Designing a nanobody against lamprey baculoviral IAP repeat containing 5a

The binder covers a patch of loops and helix on baculoviral IAP repeat containing 5a from lampreys (Petromyzontidae). On this surface, an acidic loop leads into a helix that presents both hydrophobic side chains and lysines, and a second loop lies alongside. All structures and changes in binding described here are computational predictions, not experimental observations.

Target sequence: TTMEKYTQIGEEFYDLERRRKTYDDRWPFKENCACTPEQMAIAGFLHQPSDLELDAVICFFCFKELDGWEQDDVPLIEHKKHSSDCGFLTRKKEFEDLTVQEFISLETERQKNLLKKVISTKKTEFLHQADAVRRQLEQLHDL

Starting nanobody (VHH): EVQLVESGGGVVQPGGSLRLSCVASRITYPLKNMAWYRQTPGNQRDWLATIDDDGLTSYADSVKGRFTVSRDNAKNTVYLQMNSLRPEDTALYYCRDKDNGYWGQGTLVTVSS

The two are predicted to dock like this:
């Protein structure tokens, strides 16, 4: 479900290696490209492949979803382009150098981002359902 | 219509160097995400390097340490400095305006003794 999809993205993904391990053999760009699994993980992205989109990814921090990757797409550049205010991108320290208070502050921001993403996704789903019902009602009134 | 024109290609011996230029003309906007590619006959174009408007660069493993991308925004020009050239670097080299989808015509680089 929508809630399960996003809530499964937990604090373990502050660790680069955990992000890197989300990339399996379905990722189409392995070498001689800008968007290798290593570079994707460095930029904060987790692999979320489906049968329809083998290159779908999501940022663990801001929850921005991207797909349609090309060989020359630099993950950090694309992240900055599509989510310039992301706290992962704008951070002043590496995570290893944070105090407990600084980490709680970042994690609070991440949790706010999670809630915003869930609410936004639910709103979009409801609007699509409403449009589908309206189209079915309009078809029933066609004489 | 925007035109990207590559230049600086030629024939060079192995171990040699060349500097390619990509000049954008008829531009009404600042260049942002620019990339270099190369192509050999019968193959798809291979990405080599990217540079954004902040100067952030990325390189394909096959050219890292040998090729350097740079830019001069006042001249709407992107450069590719190619050092330690090898015969397998022989190809038609293209620049691309990634954000707007434009390609140049290509400039030929031949590395042979």
């Amino acid at each position: 479900t929508t809630m399960e999809k996003y809530t499964q993205i937990g604090e373990e993904f502050y660790d680069l290696e955990r992000r890197r391990k989300t990339y399996d053999d379905r990722w189409p760009f392995k070498e001689n490209c800008a968007c290798t699994p290593e570079q994707m993980a460095i930029a904060g992205f987790l692999h979320q492949p489906s049968d329809l989109e083998l290159d779908a990814v999501i940022c663990f921090f801001c929850f921005k979803e991207l797909d349609g990757w090309e060989q020359d797409d630099v993950p950090l550049i694309e992240h900055k382009k599509h989510s310039s205010d992301c706290g992962f991108l704008t951070r002043k320290k590496e995570f290893e150098d944070l105090t407990v208070q600084e980490f709680i502050s970042l994690e609070t921001e991440r949790q706010k981002n999670l809630l915003k993403k869930v609410i936004s996704t639910k709103k979009t789903e409801f609007l699509h359902q409403a449009d589908a019902v309206r189209r079915q009602l309009e078809q029933l009134h066609d004489l | 219509e925007v035109q990207l024109v590559e230049s600086g290609g030629g024939v060079v011996q192995p171990g040699g160097s060349l500097r390619l230029s990509c000049v954008a003309s008829r531009i009404t906007y600042p260049l942002k995400n620019m990339a270099w590619y190369r192509q050999t006959p019968g193959n798809q174009r291979d990405w080599l390097a990217t540079i954004d408007d902040d100067g952030l660069t990325s390189y394909a493993d096959s050219v890292k340490g040998r090729f350097t991308v740079s830019r001069d925004n006042a001249k709407n020009t992107v450069y590719l400095q190619m050092n330690s050239l090898r015969p397998e670097d022989t190809a038609l080299y293209y620049c691309r305006d990634k954000d707007n989808g434009y390609w140049g015509q290509g400039t030929l680089v031949t590395v042979s003794s």

Residues are numbered sequentially along each chain, not by an antibody scheme. In the starting model, the binder's Tyr37, Trp47, Arg96 and Lys98 surround target Asp72. The binder's CDR2 lies against target Val74, Leu76 and Ile77, while aspartates from CDR2 and CDR3 pair with target Lys80 and Lys81. Each step mutates the parent sequence, meaning the best design so far, and is compared with it.

Step 1. K98N+D99Q is predicted to be harmful, and the parent sequence stays. In the parent, binder Lys98 forms salt bridges with target Asp72 and Asp73, and binder Asp99 forms one with target Lys81. The variant cannot be placed reliably on the target. Neutral amides cannot make these charge pairs, which may explain the result, though the two mutations are not separated.

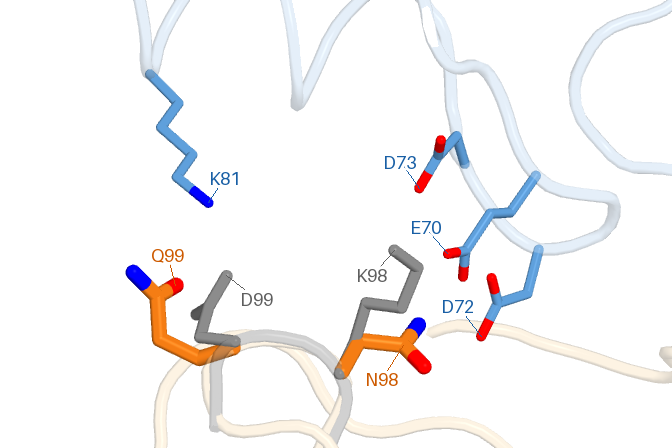
K98N+D99Q is laid onto the earlier design's pose near target Glu70, Asp72, Asp73 and Lys81, with old side chains gray, new ones orange and target residues blue. These views use one predicted model apiece and draw its polar contacts as dashes; the text counts only contacts that most of the models share.

Step 2. With D99Y, predicted affinity is lower, so the mutation is dropped. Tyrosine puts a bulky, neutral ring where the binder had a carboxylate facing target Lys81, and no dependable binding geometry emerges. The missing charge, the added bulk or both could be responsible.

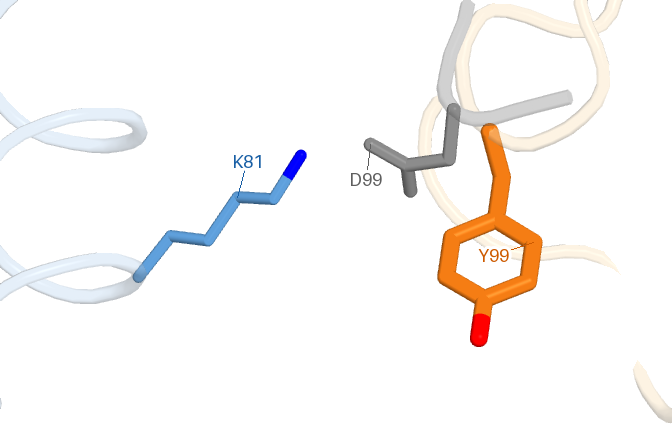
D99Y is shown with target Lys81.

Step 3. N33Y+D52Y+S58A is computed to be unfavorable and is not kept. In the parent, binder Asn33 only grazes target Ile77, and binder Ser58 rests on target Val74. Binder Asp52 both touches target Ile77 and pairs with target Lys80. The variant's placement is uncertain. Losing that charge pair is a plausible cause, but so is crowding from two new rings.

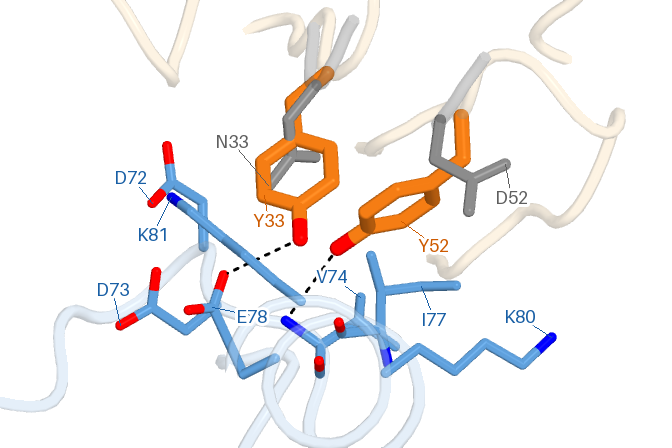
D52Y and N33Y are shown near target residues including Val74, Ile77, Lys80 and Lys81.

Step 4. Predicted binding is reduced by D54Q+K98N, leaving the parent sequence in place. The mutations remove the binder's charges facing target Lys80 and target Asp72 and Asp73, respectively, and the model settles on no clear pose. K98N also appears in step 1, which hints that the lysine matters, but it is not tested alone.

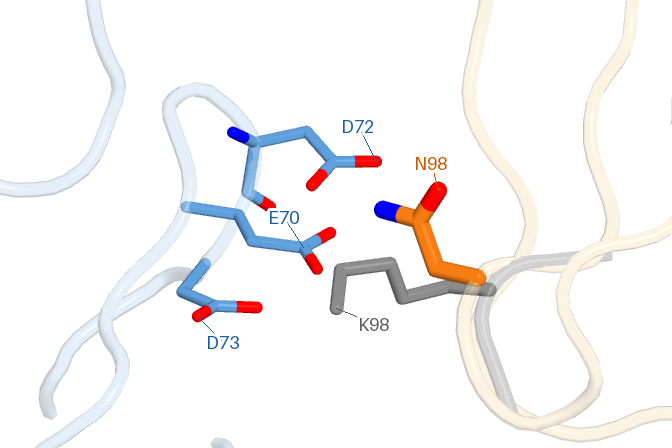
K98N is laid onto the earlier design's pose beside target Glu70, Asp72 and Asp73.

Step 5. With T28D+N33H, the modelled interaction gets stronger, and this variant becomes the parent sequence. Binder position 28 has no lasting contact before or after. Binder His33 lies against target Lys81, whereas the asparagine only brushed target Ile77. Elsewhere, binder Lys98 gains a hydrogen bond to the backbone of target Asp72, and binder Leu56 loses touch with target Leu76. The histidine ring may reach the helix better, though a contribution from the binder's new Asp28 cannot be excluded.

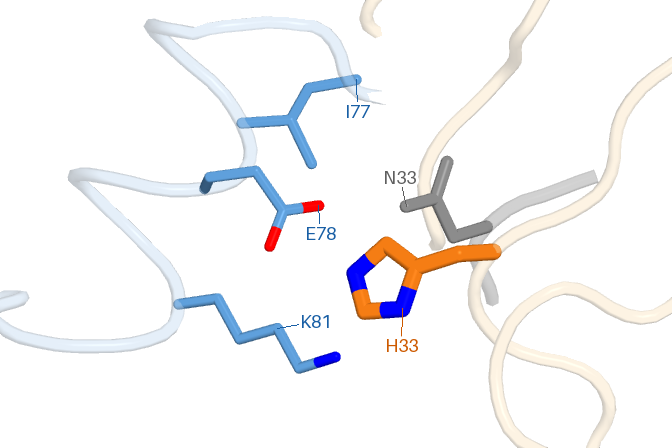
N33H is shown with target Ile77, Glu78 and Lys81.

Step 6. M34T+L56I+S58A is predicted to be helpful and is carried forward. Binder position 34 makes no stable contact either way, while binder positions 56 and 58 keep their partners, target Ile77 and Val74. Binder His33 and Asp99 lose their interactions with target Lys81, and the backbone hydrogen bond from step 5 disappears. Isoleucine and alanine may fit the hydrophobic patch better, but the contacts do not explain the gain.

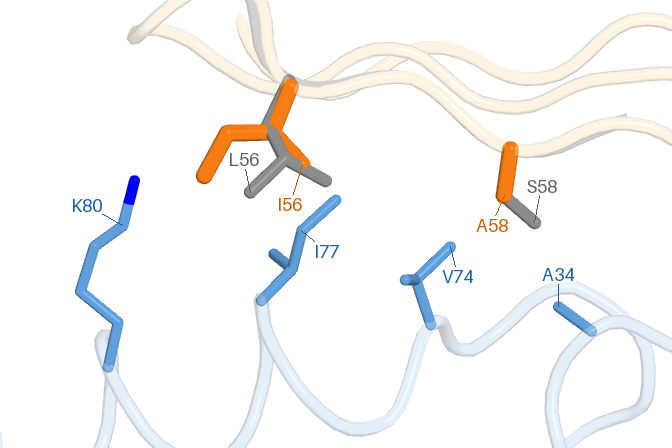
L56I and S58A are shown with target Ala34, Val74, Ile77 and Lys80.

Step 7. H33L gives lower predicted affinity, so histidine stays. In the parent, binder His33 now only skims target Ile77 and Glu78, and leucine makes fuller contact with that isoleucine. More hydrophobic contact is therefore not enough. A polar ring may be better suited to a spot bordered by charged residues.

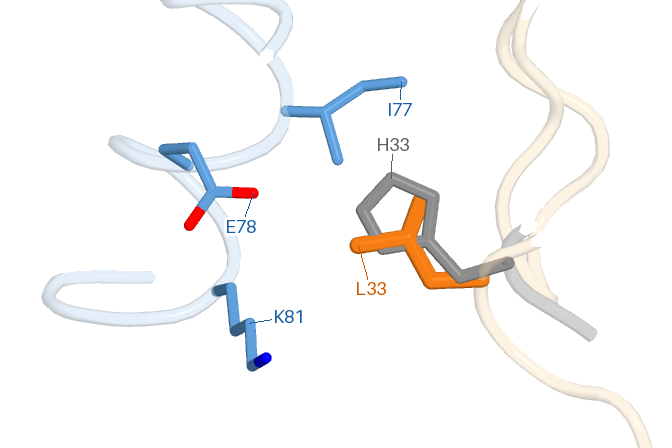
H33L is shown with target Ile77, Glu78 and Lys81.

Step 8. H33K+I56Y+K98R is computed to be strongly unfavorable and is discarded. Binder Lys33 gains salt bridges to target Asp73 and Glu78, binder Arg98 adds one to target Glu70, and binder Tyr56 stays on target Ile77. The framework also picks up contacts with target Gln71 and Asn32. However, binder Asp52 and Asp54 both lose their salt bridges to target Lys80. The binder may be shifting toward the acidic loop, at a cost that its new contacts do not repay.

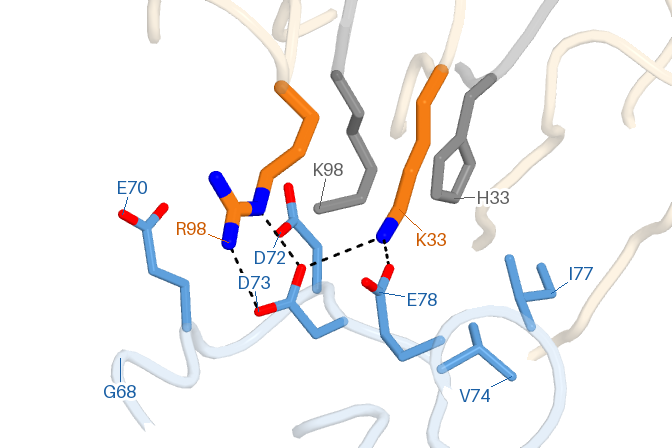
K98R and H33K are shown near target residues including Glu70, Asp72, Asp73 and Glu78.

Step 9. Under I56L+A58I+R96K, the modelled interaction gets much weaker, and the parent sequence is retained. Binder Leu56 still touches target Ile77, and binder Lys96 keeps the arginine's salt bridges to target Glu70 and Asp72. Binder Ile58 reaches target Gln39 as well as Val74. Such similar contacts leave the large drop unexplained. Isoleucine may be too big here, or lysine may hold the carboxylates less well than arginine's broad guanidinium group.

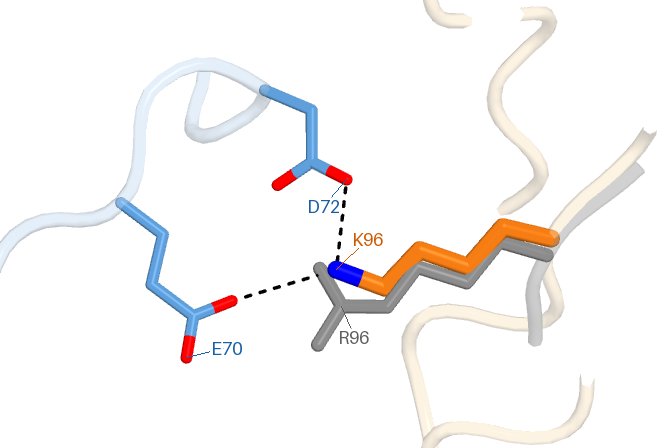
R96K is shown with target Glu70 and Asp72.

Step 10. I56F reduces predicted binding and is not adopted. The ring contacts target Ile77, as the isoleucine did. The binder gains contacts with target Asn32, Glu70 and Gln71, but its Thr50 loses a hydrogen bond to the backbone of target Asp72. Similar new contacts accompany the tyrosine in step 8, suggesting that an aromatic residue here nudges the binder into a less favorable position.

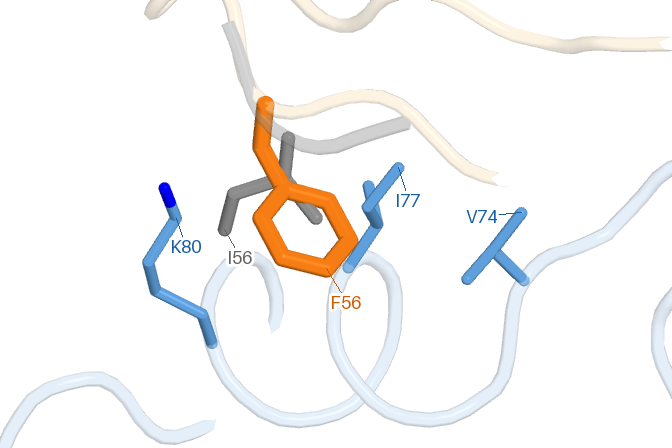
I56F is shown with target Val74, Ile77 and Lys80.

Step 11. T50I+D54R is predicted to be very harmful, and neither mutation is kept. In the parent, binder Thr50 sits against target Val74 and hydrogen-bonds to the backbone of target Asp72, while binder Asp54 pairs with target Lys80. The variant has no trustworthy pose. Isoleucine lacks the hydroxyl, and arginine brings a positive charge toward a lysine, so either could contribute.

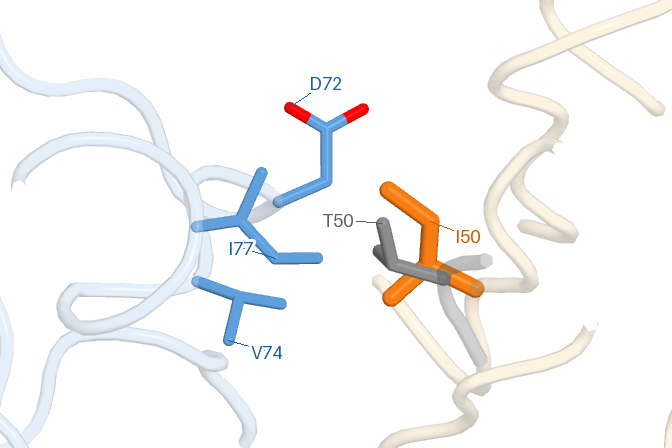
T50I is shown with target Asp72, Val74 and Ile77.

Step 12. With G55N, predicted affinity is higher, and the mutation joins the parent sequence. Neither glycine nor asparagine makes a persistent contact with the target, so the contacts offer no explanation. An effect on the shape of CDR2, between binder Asp54 and Ile56, is possible.

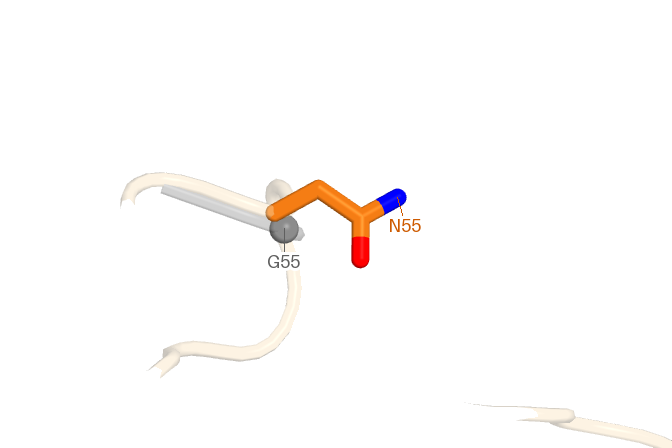
G55N is shown, with no target residue close enough to be drawn.

Step 13. D52P+D54G+D99F greatly reduces predicted binding and is set aside. In the parent, binder Asp52 and Asp54 both pair with target Lys80, and the former also touches target Ile77. Binder Asp99 makes only glancing contact with target Lys81. How the variant would sit is unresolved. Removing two of Lys80's partners is a likely cause, although proline and glycine could also reshape the binder's loop.

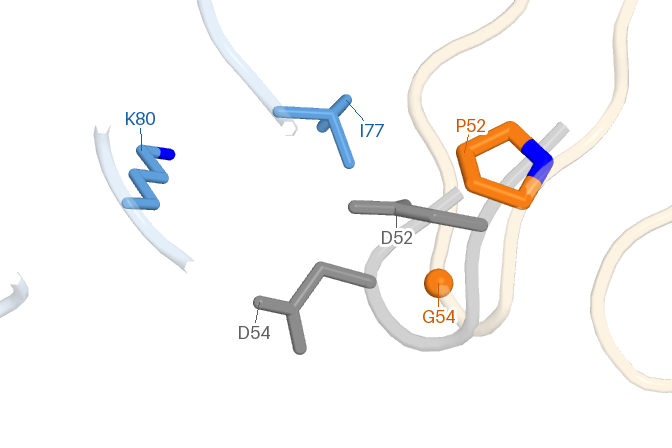
D52P and D54G are shown with target Ile77 and Lys80.

Step 14. A58G+N100Y+G101D is computed to be favorable and gives the new parent sequence. Binder Gly58 scarcely reaches target Val74, on which the alanine rested, and binder positions 100 and 101 have no consistent target contact before or after. The contacts do not account for the improvement, and no single mutation can be credited.

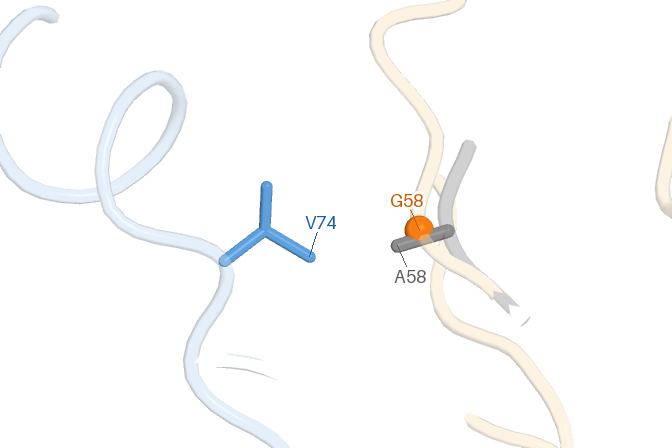
A58G is shown with target Val74.

Step 15. Predicted affinity is much lower with A35P+G58I+K98H, so the parent sequence stands. In the parent, binder Ala35 touches target Asp72, binder Lys98 pairs with target Asp72 and Asp73, and binder Gly58 grazes target Val74. The model cannot position the variant with confidence. Proline may distort the backbone, and a mostly neutral histidine is a poor substitute for lysine. Isoleucine at binder position 58 also features in the large loss of step 9.

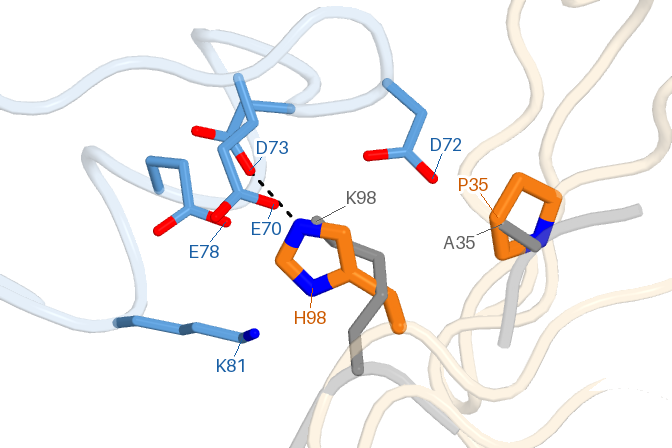
K98H and A35P are shown with target Glu70, Asp72, Asp73, Glu78 and Lys81.

Step 16. D52V makes the modelled interaction much weaker and is rejected. Valine keeps the contact with target Ile77 but cannot pair with target Lys80. Binder Asp53 and Asp54 lose their salt bridges to that lysine too, and binder His33 comes off target Ile77. A new bridge from binder Lys98 to target Glu70 does not compensate. This single mutation suggests that binder Asp52 holds the whole acidic cluster in place.

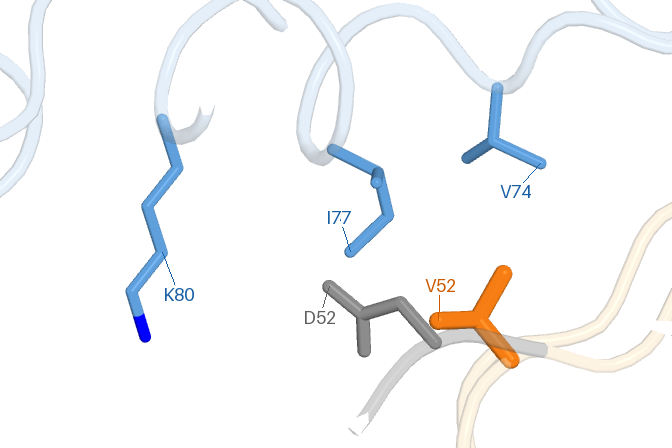
D52V is shown with target Val74, Ile77 and Lys80.

The best design overall comes from step 14 and carries T28D+N33H+M34T+G55N+L56I+S58G+N100Y+G101D. Its predicted binding is greatly improved over the start, and its interface is modelled with confidence.

Final sequence: EVQLVESGGGVVQPGGSLRLSCVASRIDYPLKHTAWYRQTPGNQRDWLATIDDDNITGYADSVKGRFTVSRDNAKNTVYLQMNSLRPEDTALYYCRDKDYDYWGQGTLVTVSS

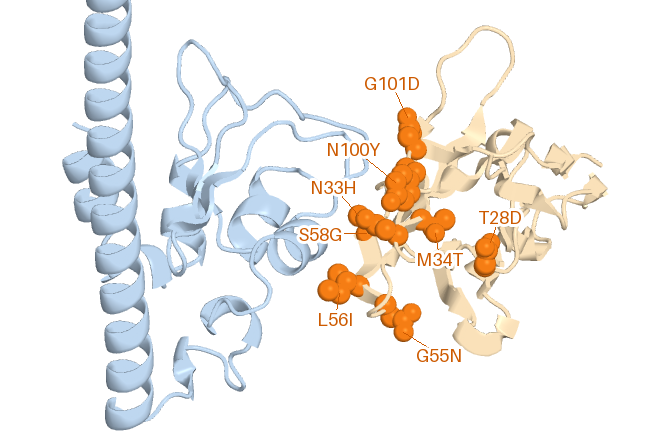
The whole final complex is shown with the target pale blue, the binder pale orange and the side chains that differ from the start as orange spheres.

The predictions favor a binder that matches both charged regions of this surface at once. At the acidic loop, they favor positive side chains: binder Arg96 pairs with target Glu70 and Asp72, and binder Lys98 with target Asp72 and Asp73. The binder's Tyr37 and Thr50 add hydrogen bonds to target Asp72, and its Ala35 and Trp47 sit against the same residue, with the tryptophan also covering target Cys33, Ala34 and Gln71. At the helix, they favor negative side chains: binder Asp52, Asp53 and Asp54 around target Lys80, and binder Asp99 opposite target Lys81. Single mutations support binder Asp52 and Asp99 most directly.

Over target Ile77 and Val74, the predictions favor histidine rather than leucine at binder position 33, isoleucine rather than an aromatic ring at 56, and probably a small residue at 58. Asparagine is preferred to glycine at binder position 55, despite making no steady contact. The changes to avoid, on these predictions, are neutralizing or reversing the paired charges, adding bulk over the hydrophobic patch, and gaining contacts elsewhere at the expense of the salt bridges to target Lys80.